The target is an ANTAR domain-containing protein from Streptomyces.

Target sequence: MTDDHVHAIQSLAHELARAGDAGAAARNALTSTVDLAKNGEPDTATDDLCHVIAWFRIELTTAQRAELSRLARALGVDDLVDEAGRPTPTWPHRDEPTPGLDTGSI

Starting nanobody binder, numbered sequentially like the target: EVQLQASGGGLVQAGGSLRLSCAASGSLRRYNPMAWYRQSPGKERELVAKLSDRFNEYADSVKGRFTISNDAAKNTVDLQMNSLKPEDTAVYYCNARRFGIFGPEAIEEHVWGQGTQVTVSS

A model of the two together, with the target as the first chain:
Amino acid sequence: MTDDHVHAIQSLAHELARAGDAGAAARNALTSTVDLAKNGEPDTATDDLCHVIAWFRIELTTAQRAELSRLARALGVDDLVDEAGRPTPTWPHRDEPTPGLDTGSI
Amino acid sequence: EVQLQASGGGLVQAGGSLRLSCAASGSLRRYNPMAWYRQSPGKERELVAKLSDRFNEYADSVKGRFTISNDAAKNTVDLQMNSLKPEDTAVYYCNARRFGIFGPEAIEEHVWGQGTQVTVSS
């Protein structure tokens, strides 16, 4: 357990909660993430943070992505952090993908 | 990349129940959310339900009647459909969005299962 990781998780979650498109549900979810870290589970909190970012489609700045990657590597959850270099998607809606657009269906 | 196989469709009387299953060929750890969509003839495909670890969401038309769930032992995402109505008749598709894409150059990747027909007769 390290207080530095807990503080880093808190700081990152705070930044994401202030993002211009963050809603109440996203802010509430981020509060729960911080609680996990403060309760001695910073690895679980980092895993949870990645899932919250995915569900709410929170966009990270380059600095935020770097900090998340650093935390994920330090806490053993770096398999959840994507790599740069993939093609840029077109997003019709944040919560409703266009059916069939990205399907690799057989 | 994960492959998805949907099953469980069929013909059922109004008021009946069906359970759809979406079997994944590999780990779903990098996927959030898992979802079920449906499409009726002449209509656009619509979200029915989506799920991740601690979140779920349902279309208003199915709230209270449908339940999306994860079965880790079978590596499936299931849709329990109760109190079925004729308007639930559609081809149902499961979907997984690969997550971990963060920032403005993120890539959204979706995997779709083949459809399974649900027909609800009056």

All structures and binding effects here are model predictions, so experiments might show something different.

What happens when the binder's isoleucine 101 is mutated to phenylalanine and phenylalanine 102 to tyrosine?

Prediction: The variant is far less likely to bind, by the model. In the starting CDR3 loop, Ile101 grazes target Arg65, while Phe102 rests against target Leu60 and Leu68. A hydroxyl may suit those leucines poorly, but no reliable pose emerges to show it. The starting design remains the current lead.

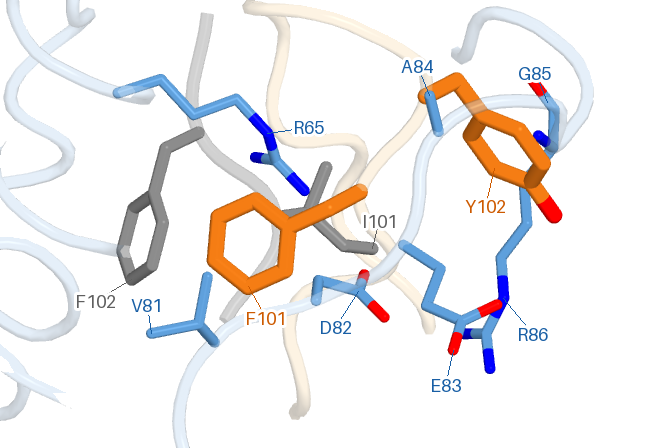
Isoleucine 101 to phenylalanine and phenylalanine 102 to tyrosine near target Arg65 and Glu83, with old side chains gray, new ones orange and target residues blue. These views use one predicted model apiece and draw its polar contacts as dashes; some don't hold up in repeat predictions, and the text doesn't count them.

What about glycine 100 to serine with isoleucine 107 to leucine, both in CDR3?

Prediction: The pair is predicted to be beneficial. Ser100 brushes target Glu83 where glycine brushed Asp82, and Leu107 touches target Arg86 less than isoleucine did. These light contacts explain little, but the binder shifts, adding a backbone hydrogen bond from its Arg29 to target His51 and settling its Glu109 against target Pro89. Both mutations enter the current lead.

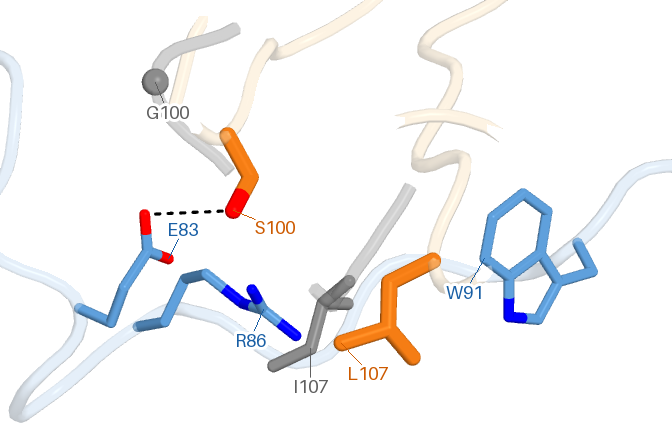
Glycine 100 to serine and isoleucine 107 to leucine, with target Glu83, Arg86 and Trp91.

How does CDR3 respond to isoleucine 101 to leucine and glutamate 105 to glycine?

Prediction: The change is predicted to be neutral. Residue 101 keeps target Cys50 and trades Leu68 and Val81 for Ile53 and Ala54, another nonpolar patch. Gly105 removes a negative charge near target Glu59, but binder Glu109 leaves target Pro89. Gains and losses may cancel, and neither mutation is kept.

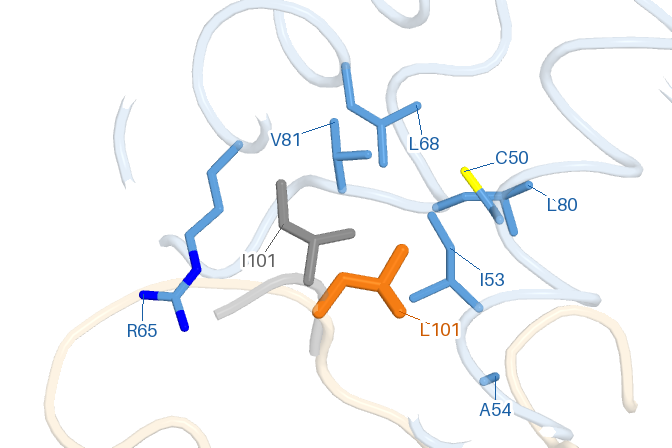
Isoleucine 101 to leucine among target Cys50, Ile53, Ala54 and Leu68.

What follows from arginine 29 to valine in CDR1 and phenylalanine 55 to asparagine in CDR2?

Prediction: Binding is expected to be much weaker. In the current lead, Arg29 forms salt bridges with target Asp47 and Asp79, and Phe55 nestles against target Ala29, Val52, Trp55 and Phe56. Losing both the charge and the ring may be why the variant cannot be placed reliably.

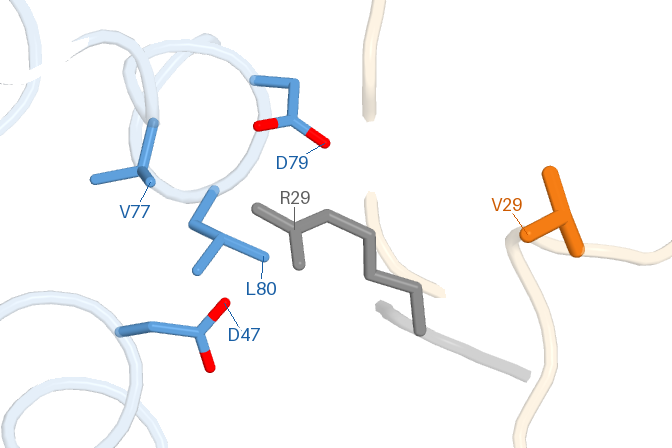
Arginine 29 to valine beside target Asp47 and Asp79.

What if arginine 29 goes to glutamate and, in CDR3, glutamate 109 to tyrosine?

Prediction: The predicted effect is strongly negative. Glu29 puts an acid beside target Asp47, probably turning attraction into repulsion. Tyr109 gives up a salt bridge with target Arg86 and only skims target Pro89, so both mutations remove charge pairs.

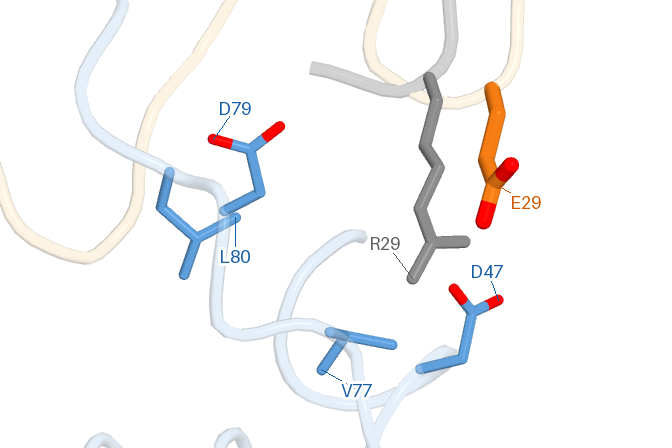
Arginine 29 to glutamate, with target Asp47, Asp79 and Leu80.

How does the binder fare with arginine 54 to tyrosine and leucine 107 to threonine?

Prediction: It is predicted to bind far more weakly. Arg54, in CDR2, pairs with target Asp48 and hydrogen-bonds to the backbone of target Ala29, whereas Leu107 hardly reaches the target. The lost charge is the likelier cause, though the variant has no dependable pose.

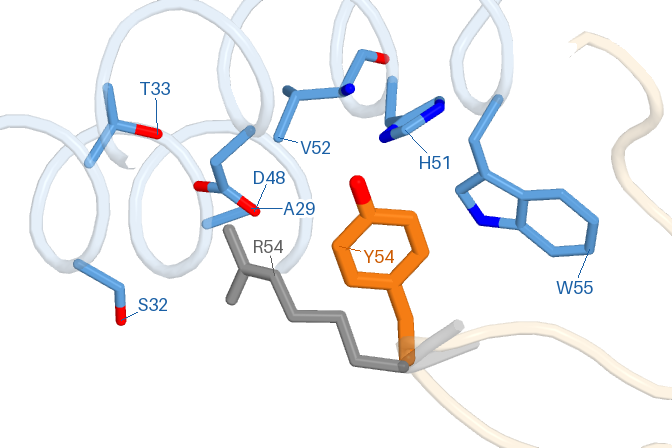
Arginine 54 to tyrosine near target Ala29 and Asp48.

What comes of asparagine 32 to lysine in CDR1 and proline 104 to alanine in CDR3?

Prediction: Together they are predicted to be deleterious. Asn32 hydrogen-bonds to the backbone and side chain of target His51, which Lys32 scarcely touches. Ala104 loses proline's faint contact with target Arg57. The shifted binder also forfeits the salt bridge between its Arg98 and target Glu83.

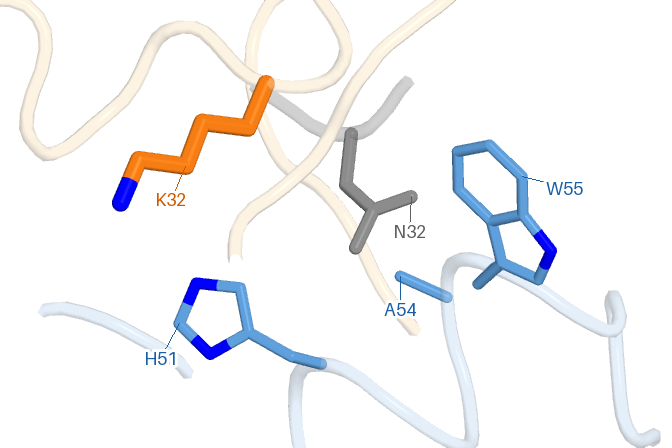
Asparagine 32 to lysine beside target His51, Ala54 and Trp55.

And if asparagine 32 to lysine comes with phenylalanine 102 to valine?

Prediction: This variant is less likely to bind, by the model. Lys32 now lies against target Cys50, His51 and Ala54, without asparagine's hydrogen bonds. In the current lead Phe102 leans on target Arg65 and Glu83, which the smaller valine only grazes. Binder Arg29 also loses its salt bridge to target Asp47.

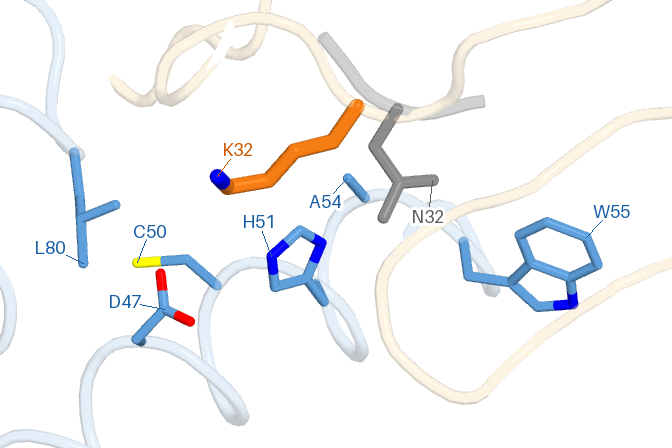
Asparagine 32 to lysine, with target Cys50, His51 and Ala54.

What do phenylalanine 99 to tyrosine and glutamate 105 to arginine do in CDR3?

Prediction: Their predicted effect is negative. Phe99 contacts target His51 and Ala54, but Tyr99 keeps only Ala54. Arg105 removes the like-charge pairing with target Glu59, yet merely brushes target Arg65, against which binder Phe102 no longer rests. Lost packing may outweigh any electrostatic relief.

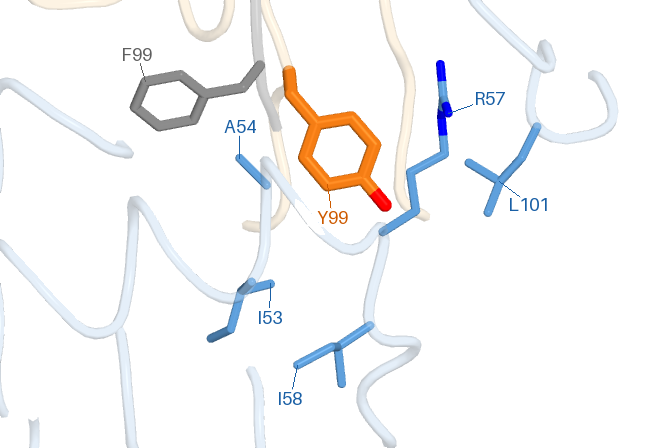
Phenylalanine 99 to tyrosine near target Ile53, Ala54 and Arg57.

What if phenylalanine 99 to tyrosine accompanies arginine 29 to aspartate?

Prediction: Much weaker binding is predicted, with no trustworthy pose. Aspartate would bring a negative charge toward target Asp47 and Asp79, the partners of binder Arg29. That plausibly compounds any disturbance from Tyr99 near target His51.

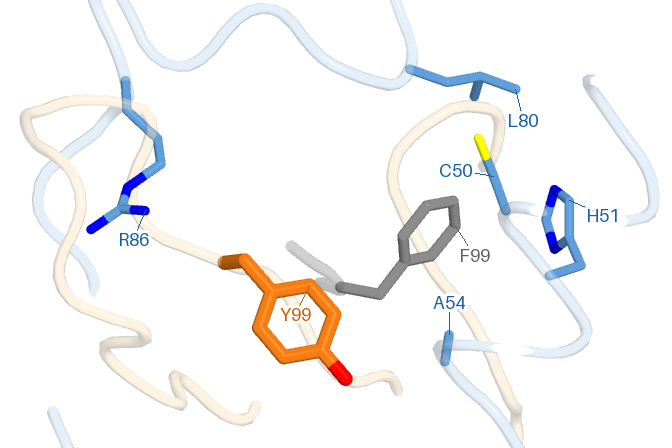
Phenylalanine 99 to tyrosine beside target Cys50, His51 and Ala54.

How do arginine 29 to serine and phenylalanine 55 to tyrosine compare with the current lead?

Prediction: They are predicted to be strongly deleterious. Serine is short and uncharged, so it cannot replace the salt bridges to target Asp47 and Asp79. Tyrosine adds a hydroxyl at the nonpolar patch around target Val52. The pose is uncertain, and either change could be responsible.

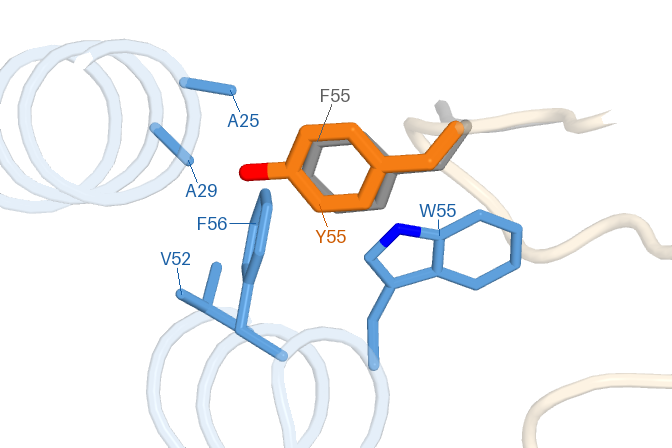
Phenylalanine 55 to tyrosine, with target Val52, Trp55 and Phe56.

What is the effect of phenylalanine 55 to leucine with glutamate 105 to tyrosine?

Prediction: The model makes binding far less likely. Leu55 retains target Trp55 but loses Ala29, Val52 and Phe56, suggesting that hydrophobicity alone does not fill this site. Tyr105 sheds the charge near target Glu59 but makes little contact, and binder Asp53 moves close to the similarly charged target Asp47.

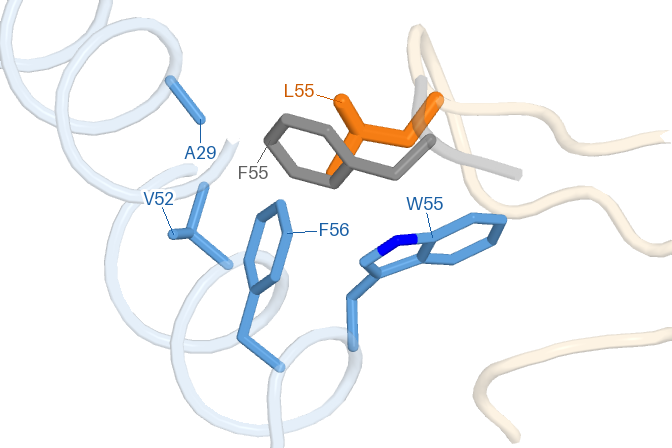
Phenylalanine 55 to leucine among target Ala29, Val52, Trp55 and Phe56.

Where does a trial of phenylalanine 55 to tyrosine and serine 100 to arginine land?

Prediction: The variant is predicted to bind much more weakly. Tyr55 holds target Ala29, Val52 and Trp55 but loses Phe56. Arg100 presses on target Glu83 more than serine did, while binder Arg98 loses its salt bridge to that residue, perhaps because the arginines compete.

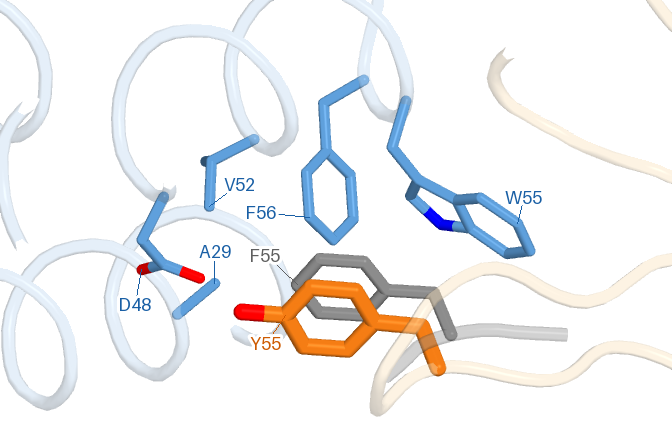
Phenylalanine 55 to tyrosine near target Ala29, Trp55 and Phe56.

What about asparagine 32 to phenylalanine with phenylalanine 102 to tryptophan?

Prediction: This design is predicted to bind more tightly. Phe32 exchanges hydrogen bonds to target His51 for packing against Cys50, His51 and Ala54. Trp102 keeps target Arg65 and Glu83, and its larger ring also reaches Thr88 and Pro89. As the pose adjusts, target His51 gains a hydrogen bond from binder Ser52 and loses one from binder Arg29. Broader aromatic packing may explain the gain, though neither mutation is tested alone. Both join the current lead.

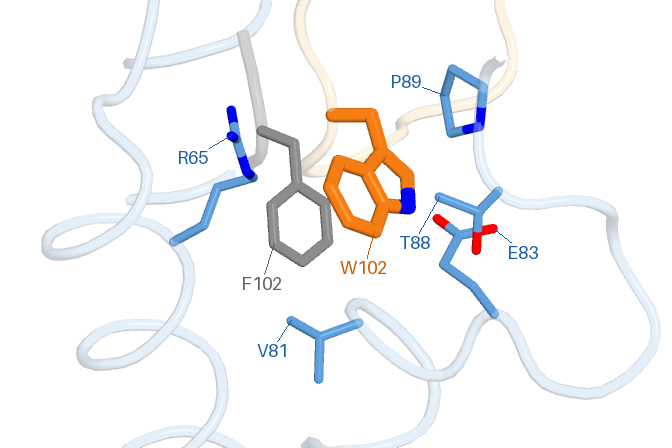
Phenylalanine 102 to tryptophan, with target Arg65, Glu83, Thr88 and Pro89.

What happens with arginine 29 to valine and, in CDR2, serine 52 to aspartate?

Prediction: The computed effect is sharply negative, and no convincing pose is found. Valine cannot pair with target Asp47 and Asp79 as arginine does. Aspartate puts a charge where Ser52 hydrogen-bonds to target His51 and sits against target Trp55, which may add a cost.

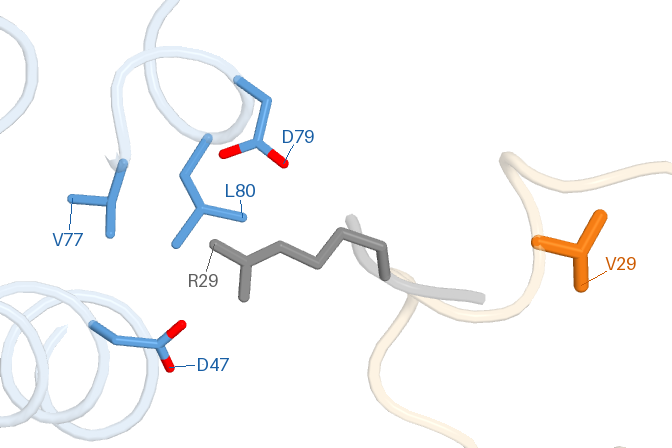
Arginine 29 to valine near target Asp47, Asp79 and Leu80.

How does CDR3 take arginine 98 to leucine and alanine 106 to isoleucine?

Prediction: Binding becomes much less likely, by the model. Arg98 forms a salt bridge with target Glu83 and lies against target Arg86 despite their like charges, while Ala106 has no lasting target contact. Losing the bridge or reshaping the loop could explain why the variant lacks a reliable pose.

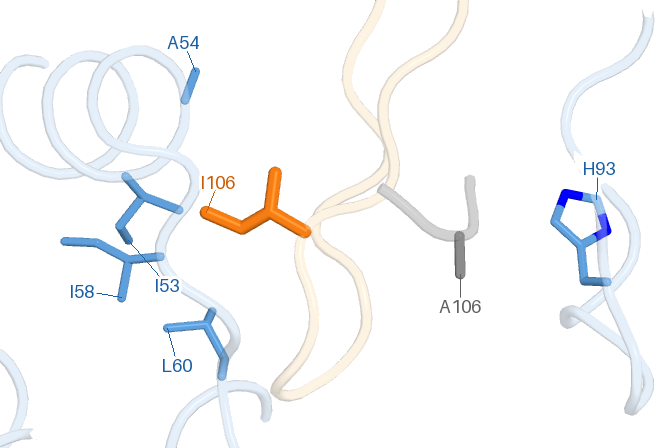
Alanine 106 to isoleucine, with target Ile53, Ile58 and Leu60.

What if arginine 29 goes to glutamine and arginine 98 to threonine?

Prediction: The pair is predicted to be highly deleterious, leaving the binder's placement uncertain. Both replacements can hydrogen-bond, but neither supplies the charge that pairs with target Asp47, Asp79 or Glu83. Polarity alone appears insufficient at one or both positions.

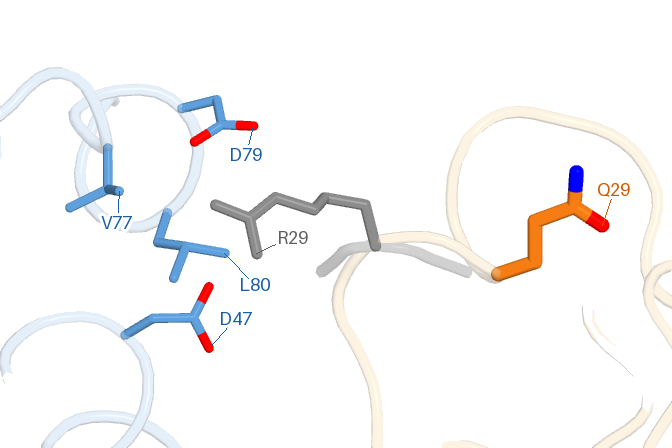
Arginine 29 to glutamine beside target Asp47 and Asp79.

What results from phenylalanine 55 to methionine with proline 104 to threonine?

Prediction: Far weaker binding is expected. Flexible methionine replaces the flat ring against target Val52, Trp55 and Phe56. Pro104 rests on target Arg57, Ile58 and Glu59 in the current lead, and threonine may loosen that part of CDR3. No dependable pose shows which matters more.

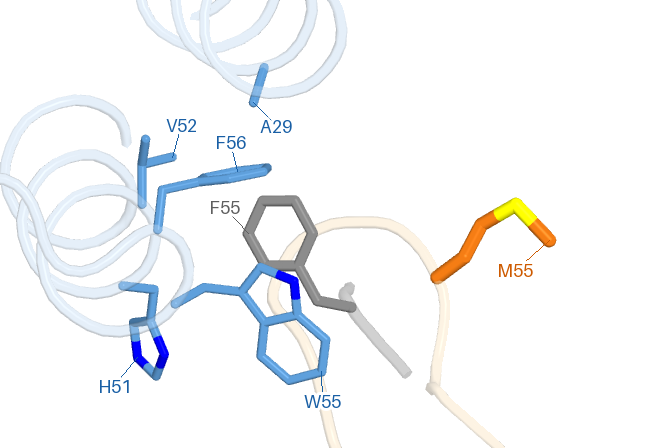
Phenylalanine 55 to methionine among target Val52, Trp55 and Phe56.

How does CDR2 respond to phenylalanine 55 to valine and glutamate 57 to tryptophan?

Prediction: The predicted effect is strongly negative. Both original residues lean on target Trp55. Valine is probably too short to span the surrounding patch, and tryptophan may crowd it, although the model cannot place the variant with confidence.

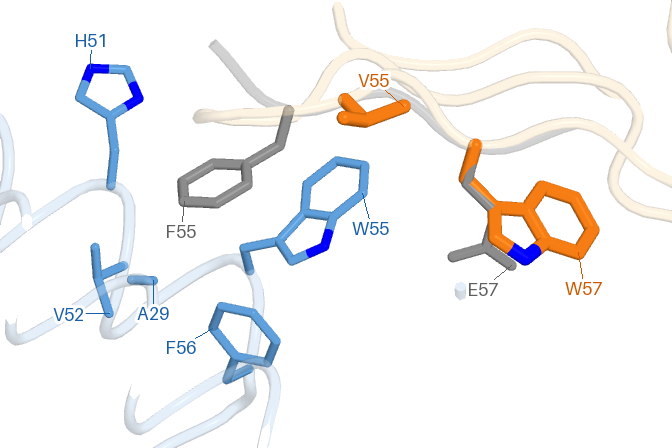
Phenylalanine 55 to valine and glutamate 57 to tryptophan near target Val52, Trp55 and Phe56.

Which design comes out best overall?

Prediction: The best carries glycine 100 to serine, isoleucine 107 to leucine, asparagine 32 to phenylalanine and phenylalanine 102 to tryptophan. It is predicted to bind more tightly than the starting design, with a confidently modelled interface.

Final sequence: EVQLQASGGGLVQAGGSLRLSCAASGSLRRYFPMAWYRQSPGKERELVAKLSDRFNEYADSVKGRFTISNDAAKNTVDLQMNSLKPEDTAVYYCNARRFSIWGPEALEEHVWGQGTQVTVSS

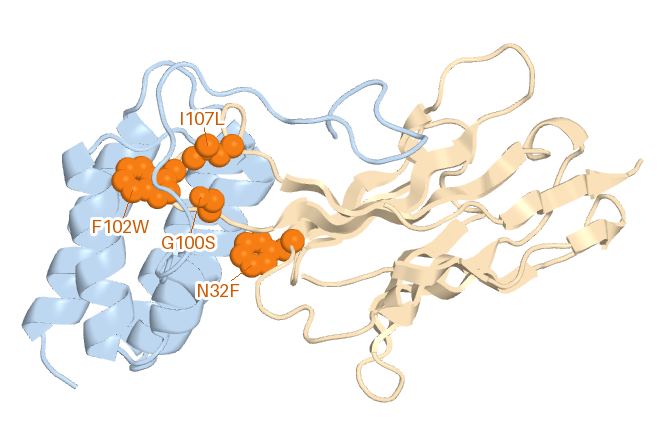
The final complex, with the target pale blue, the binder pale orange and side chains that differ from the start as orange spheres.

What does this target want from a binder?

The predictions favor positive charges facing the target's acids: binder Arg29 at Asp47 and Asp79, binder Arg54 at Asp48, and binder Arg98 at Glu83. Binder Glu109 supplies the reverse pairing with target Arg86. They also favor aromatic packing, with binder Phe55 on the nonpolar patch around target Trp55, binder Phe32 against target His51, and binder Trp102 reaching target Thr88 and Pro89. Binder Ser100 and Leu107 are favored together, for less obvious reasons.

The predictions argue against neutralizing or reversing those charges, and against making binder position 55 smaller or more polar. Every trial that replaces binder Arg29 or Phe55 is predicted to weaken binding greatly, making these the best-supported residues to keep, though mutations always come in pairs and each position's share remains an inference.